Biochemist: The target is a lipid/polyisoprenoid-binding YceI-like domain-containing protein.

Target sequence: MIRPLIFALALLSPALYAQPVSYAINTDRTPITLSWHAFGGILSWANLDGVTGDVTLDPENEFSDRINVTIPVSTLVASNSLLTWQLKSDMFFDASRYPNIQFSSTRVVALSGGRFRVFGTLKVKDIQRPVILEATLEEHKMDESISLHATTAISRSAYHMDKFALVVDDRIAIKIEIQAIARSAS

Starting minibinder: MEALLSAIDLAYEHMSNEDADRIRRRALSLVKRSDDPDKTIRKAITVILVLIANAIDAAEDANN

Predicted complex (target, then binder):
């Protein structure tokens, strides 16, 4: 009697589990803002956009959560055209040789309140470094879309982009806004 | 040195007094402490000119 009931519960268990959902990044609008300071307090910034990539969320196993993105350096626009040119040149991003910035998550850790800590590898030029993103899920409609914002900071010298180091701060703050759409809905 | 002081004067013409004061104070301090003042001056001038270009472009955008 009890053994047949255990089999019935086992058959129901798969139906109760949420399934992983894959989301494609909506490339139409993916604002990324880089900011830094010169002379100890003068703000400079650049924007990137055109992000492509994927987000996979597994509610039952966060170890299966994956984020992979590609950011085209060609979309970079700084606060003036001279700075835009300098940042795309071999002084900094070297966009003609390294057209894409890439991020791949290694671990996504859920925190309280829709917050996530995303560990991953950021590739800029030919250099890969570990990075930690602090992300907030602004909207999550299962099987439809997610919206998130994320922040992090990097050391530009870690990517061999330290020209003018005496004058321009090493820390680059990064703000990211991304919407991703469920692939099953496409 | 004369070129650096001229770049700082130009910053006062295009930027807020607060920002130009930050540039002047920091640039002169870096040159004073530098083992290679001429190199430090050239680097500071380059970044000052980029920041002045920001201010000029921002003013042009506001007028359009």

Structural biologist: All the structures and binding effects we discuss are inferred by computation, not observed.

Biochemist: What does N54D, in the binder's third helix, do?

Structural biologist: It comes out ahead of the start in the prediction and is kept. Asn54 hydrogen-bonds to the target's loop residues Ser79 and Asn80, and Asp54 does too. A charged carboxylate of the same size may accept those bonds more readily.

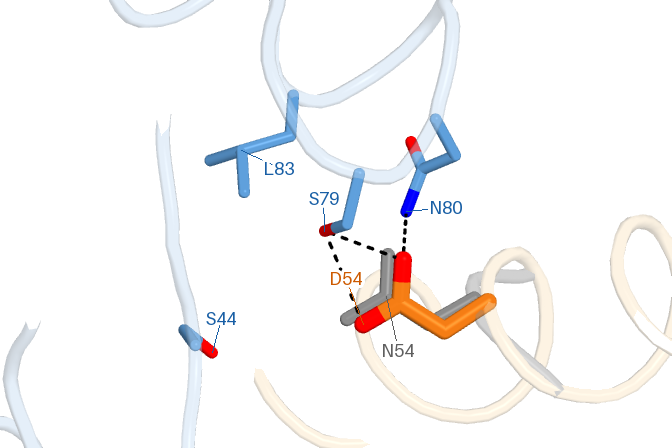
N54D, with the old side chain gray, the new one orange, and target residues including Ser79 and Asn80 blue. Only one of the repeated predictions is pictured each time, with dashes for its possible hydrogen bonds; some don't hold up in repeat predictions, and the text doesn't count them.

Biochemist: And A44Q, in the same helix?

Structural biologist: That mutant falls far behind. Ala44 rests against the target's Phe39, and with glutamine there is no reliable predicted pose. The space probably suits only a small side chain.

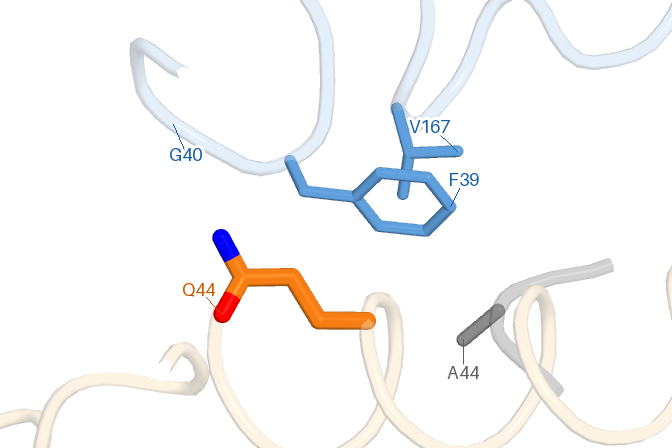
A44Q beside target Phe39, Gly40 and Val167.

Biochemist: How about R22E, in the second helix?

Structural biologist: The prediction puts it far behind. Arg22 lies against the target's strand residues Gly41 and Ile42, whereas glutamate only grazes them and Phe39. The binder's Asp19 also loses target Ile42. A shorter, acidic side chain seems to cover this nonpolar patch poorly.

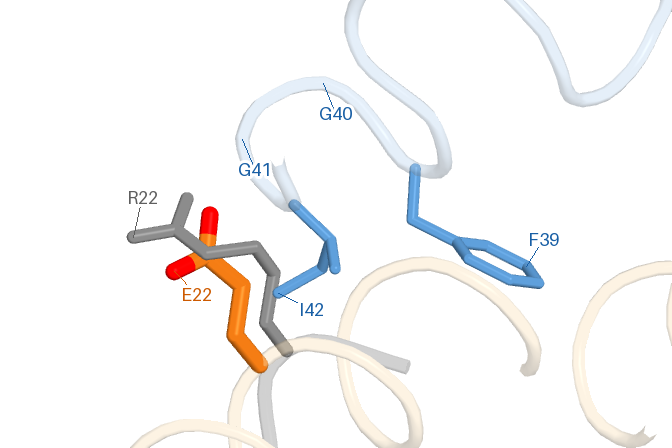
R22E with target Phe39, Gly41 and Ile42.

Biochemist: What happens with V47M, in the third helix?

Structural biologist: It comes out behind. Methionine meets the same target residues as valine, Phe39, Phe164, Val167 and Val168, and the binder's Thr40 gains target Leu166. The contacts don't explain the setback, though a flexible chain may cost more to hold still than a compact, branched one.

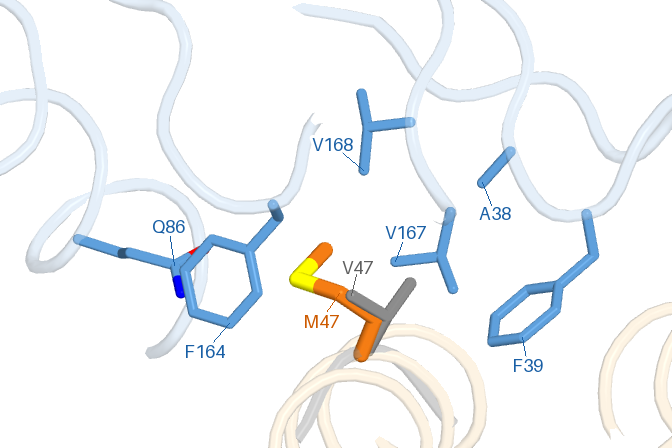
V47M among target Phe39, Phe164, Val167 and Val168.

Biochemist: And V47F?

Structural biologist: Far behind in the prediction, so valine stays. The ring keeps target Phe39 and Val168 and reaches Ala38, but gives up Phe164 and Val167. Binder Thr40 again picks up target Leu166. I suspect the ring is too bulky to sit where valine does.

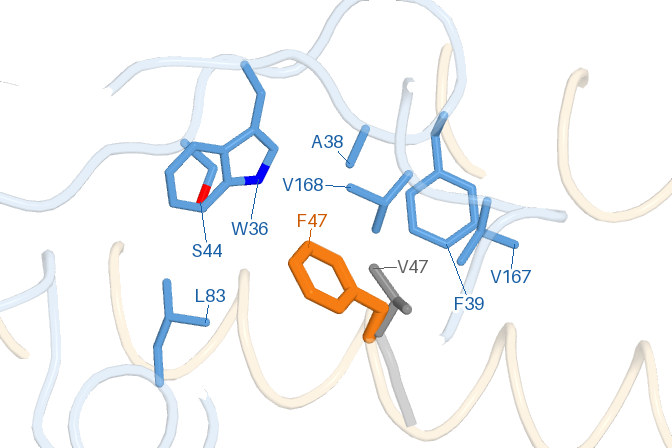
V47F with target Ala38, Phe39, Val167 and Val168.

Biochemist: How does R22M fare?

Structural biologist: It comes out about level with the best design so far, and arginine stays. Methionine covers target Gly41 and Ile42 as arginine does, while binder Leu30 gains target Leu166. That suggests position 22 needs a long chain for packing more than a positive charge.

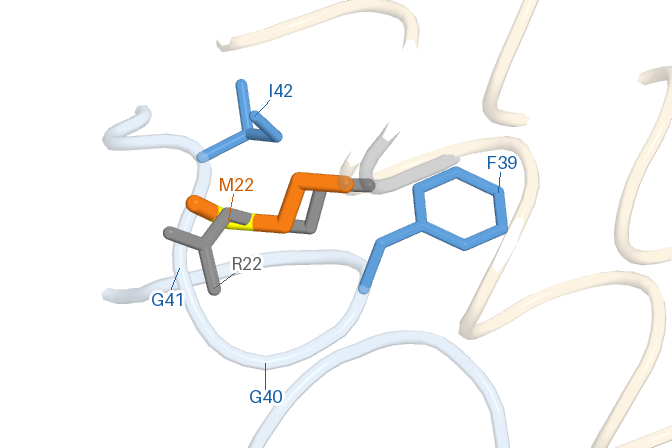
R22M beside target Gly41 and Ile42.

Biochemist: What about L30I+A44Q?

Structural biologist: The pair lands far behind. Leu30, in the second helix, touches target Val167, and Ala44 touches target Phe39, but the mutant cannot be placed with confidence. A44Q alone does comparable harm, so we learn little about isoleucine at 30.

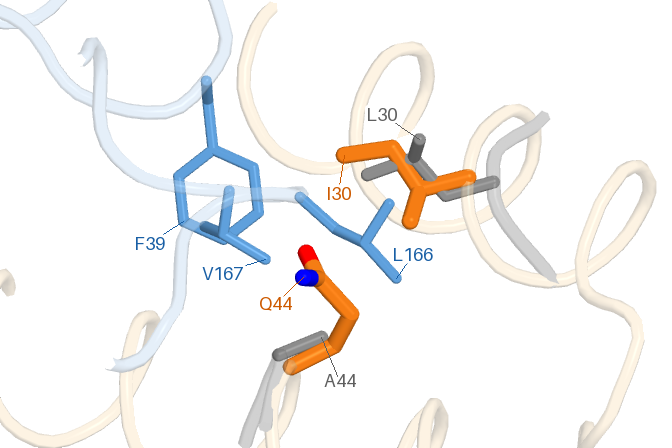
L30I+A44Q laid onto the earlier design's pose, with target Phe39, Leu166 and Val167.

Biochemist: And K43E+V47I, both in the third helix?

Structural biologist: This mutant comes out ahead, and both edits carry forward. Lys43 leans on target Phe164 but sits near the target's Lys163, another positive charge. Glutamate keeps the packing and presumably relieves the repulsion. Ile47 retains all of valine's hydrophobic partners. This comparison alone cannot divide the credit.

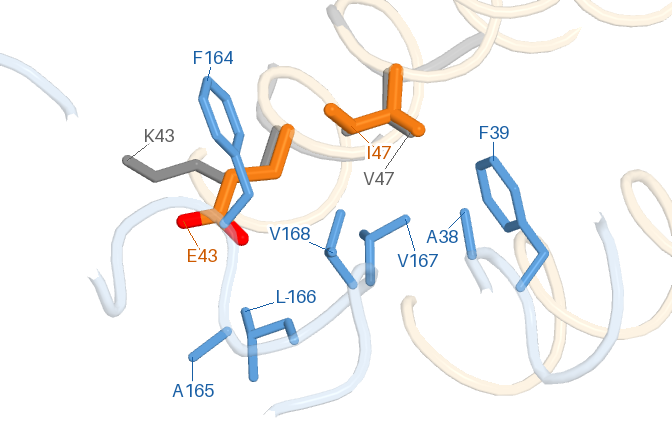
K43E+V47I with target Phe39, Phe164, Val167 and Val168.

Biochemist: What does E43I+T46L do?

Structural biologist: It drops far behind in the prediction. Both third-helix positions touch target Phe164 before and after, and Ile43 adds target Val167, so the contacts offer no clear reason. Losing the negative charge near the target's Lys163 may contribute.

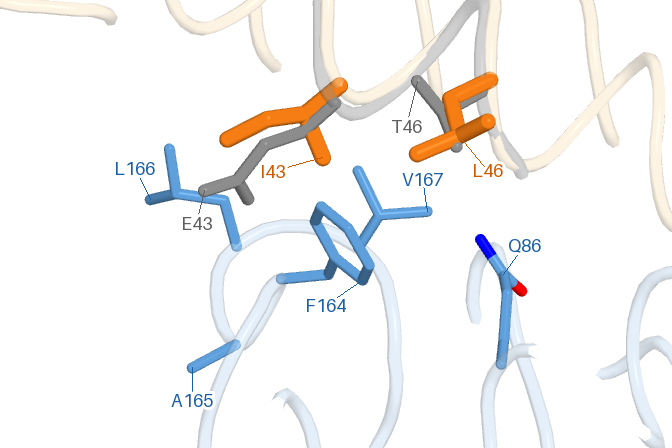
E43I+T46L near target Gln86, Phe164 and Val167.

Biochemist: How about I23E+V50A?

Structural biologist: That one comes out far behind, without a trustworthy pose. Ile23, in the second helix, normally nestles against target Phe39 and Ile42, and Val50, in the third, against target Leu82 and Leu83. One edit puts charge into a greasy patch and the other removes hydrophobic bulk, so either could be responsible.

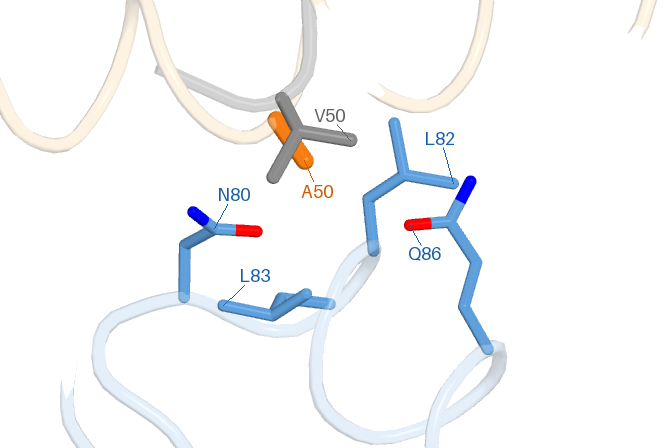
V50A with target Asn80, Leu82 and Leu83.

Biochemist: And E43L+D54I?

Structural biologist: The prediction places it far behind and settles on no convincing arrangement. Isoleucine's side chain cannot make Asp54's hydrogen bonds to target Ser79 and Asn80, while leucine removes the acid beside target Phe164. Both are plausible costs, and I can't separate them.

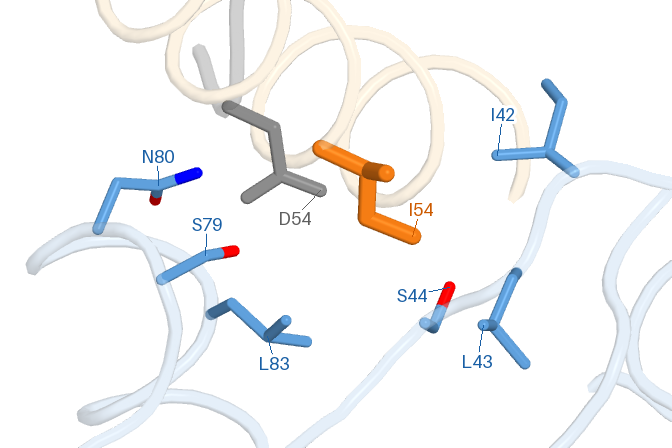
D54I near target Ser44, Ser79 and Asn80.

Biochemist: What if I47V restores the valine?

Structural biologist: The result is roughly a tie, and Ile47 stays. Either residue touches target Phe39, Phe164, Val167 and Val168. Since undoing V47I changes little, K43E probably accounts for the gain from that pair.

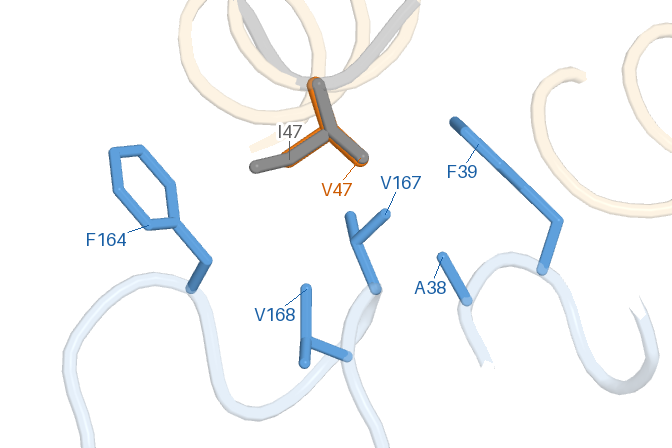
I47V among target Phe39, Phe164, Val167 and Val168.

Biochemist: What about D57K, farther along the third helix?

Structural biologist: It comes out ahead in the prediction and joins the best design so far. Aspartate and lysine both lie against target Asn80, so the contacts leave the gain unexplained. Lysine might be a better neighbour for the binder's own Asp54, one helical turn away.

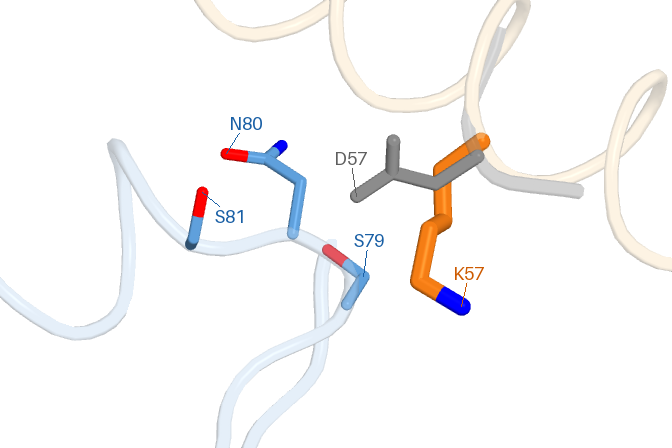
D57K beside target Ser79, Asn80 and Ser81.

Biochemist: How does E43D+V50I fare?

Structural biologist: It moves ahead, and both edits are kept. Asp43 preserves the negative charge and the contact with target Phe164. Ile50 keeps valine's backbone hydrogen bond to target Asn80 and its packing against Leu82 and Leu83, on a target helix. The target's Leu166 now meets binder Leu30 instead of Thr40. Isoleucine may fill the space by the leucines better, but neither edit appears alone.

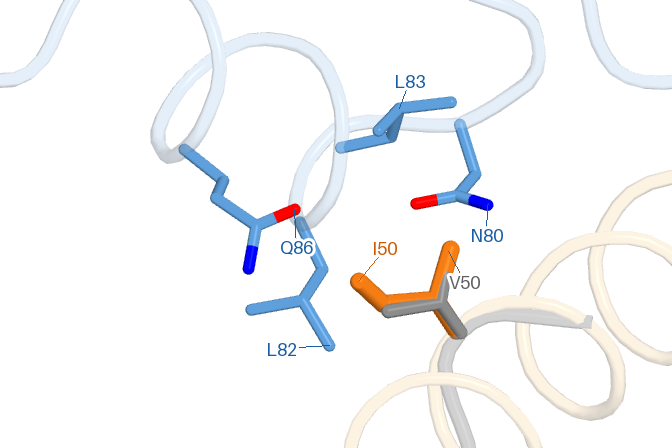
V50I with target Asn80, Leu82 and Leu83.

Biochemist: And I48Y+D54Y, both in the third helix?

Structural biologist: They come out far behind, and the binder's placement becomes uncertain. Ile48 normally touches target Phe39, and Asp54 hydrogen-bonds to target Ser79 and Asn80. A large ring could crowd either site.

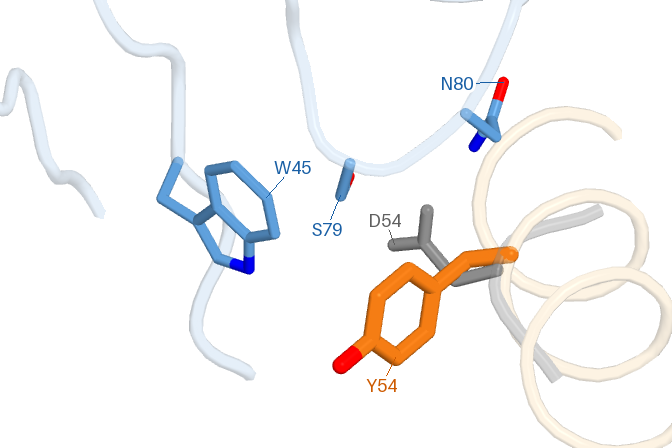
D54Y laid onto the earlier design's pose, with target Trp45, Ser79 and Asn80.

Biochemist: What happens with D43I+I50T?

Structural biologist: In the prediction it trails far behind. Thr50 keeps the backbone bond to target Asn80 and the contact with Leu83, but loses Leu82. Ile43 adds target Val167 to Phe164, while binder Leu30 loses target Leu166 and Val167. Thinner packing and the missing acid may both matter.

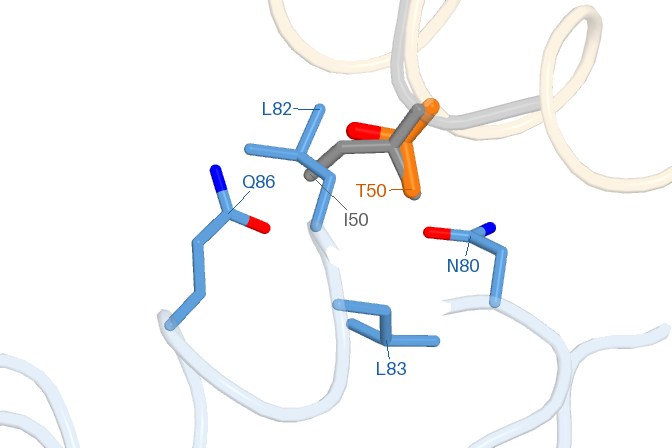
I50T beside target Asn80, Leu82 and Leu83.

Biochemist: How about R26K, in the second helix?

Structural biologist: It comes out behind, so arginine stays. Both residues are positive and both touch target Phe39, so the contacts don't distinguish them. Arginine's flat guanidinium group may lie against the aromatic ring better than lysine's amine.

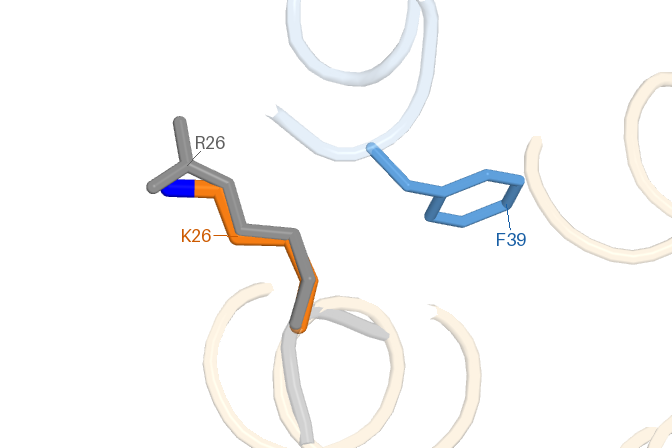
R26K with target Phe39.

Biochemist: Which design is best overall?

Structural biologist: The one carrying K43D+V47I+V50I+N54D+D57K, which comes out far ahead of the start in the prediction and has a confidently modelled interface.

Its sequence: MEALLSAIDLAYEHMSNEDADRIRRRALSLVKRSDDPDKTIRDAITIILILIADAIKAAEDANN

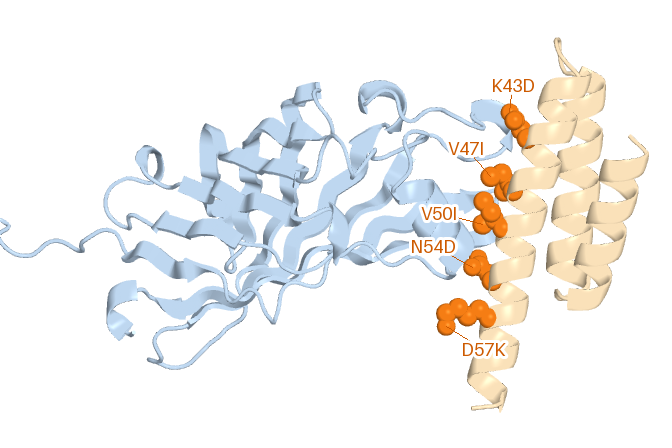
The final complex, with the target pale blue, the binder pale orange and the side chains that differ from the start as orange spheres.

Biochemist: So what does this target want from a binder?

Structural biologist: The predictions favor a snug, mostly hydrophobic fit around the target's Phe39, supplied by binder Ile23, Ala27, Ala44, Ile47, Ile48 and Leu51, with arginine rather than lysine at 26. Position 44 does best small, and 47, which also reaches target Phe164, Val167 and Val168, prefers valine or isoleucine. Position 22 suits a long side chain over target Gly41 and Ile42, and 50 a branched hydrophobic one against target Leu82 and Leu83.

Among the polar positions, they favor aspartate at 54 for target Ser79 and Asn80, lysine at 57, and an acid at 43, near target Lys163. They disfavor glutamine at 44, methionine or phenylalanine at 47, and glutamate at 22. Charge at 23, a small or polar residue at 50, tyrosine at 48, and hydrophobic replacements at 43 or 54 also look worth avoiding, although that evidence comes only from paired edits.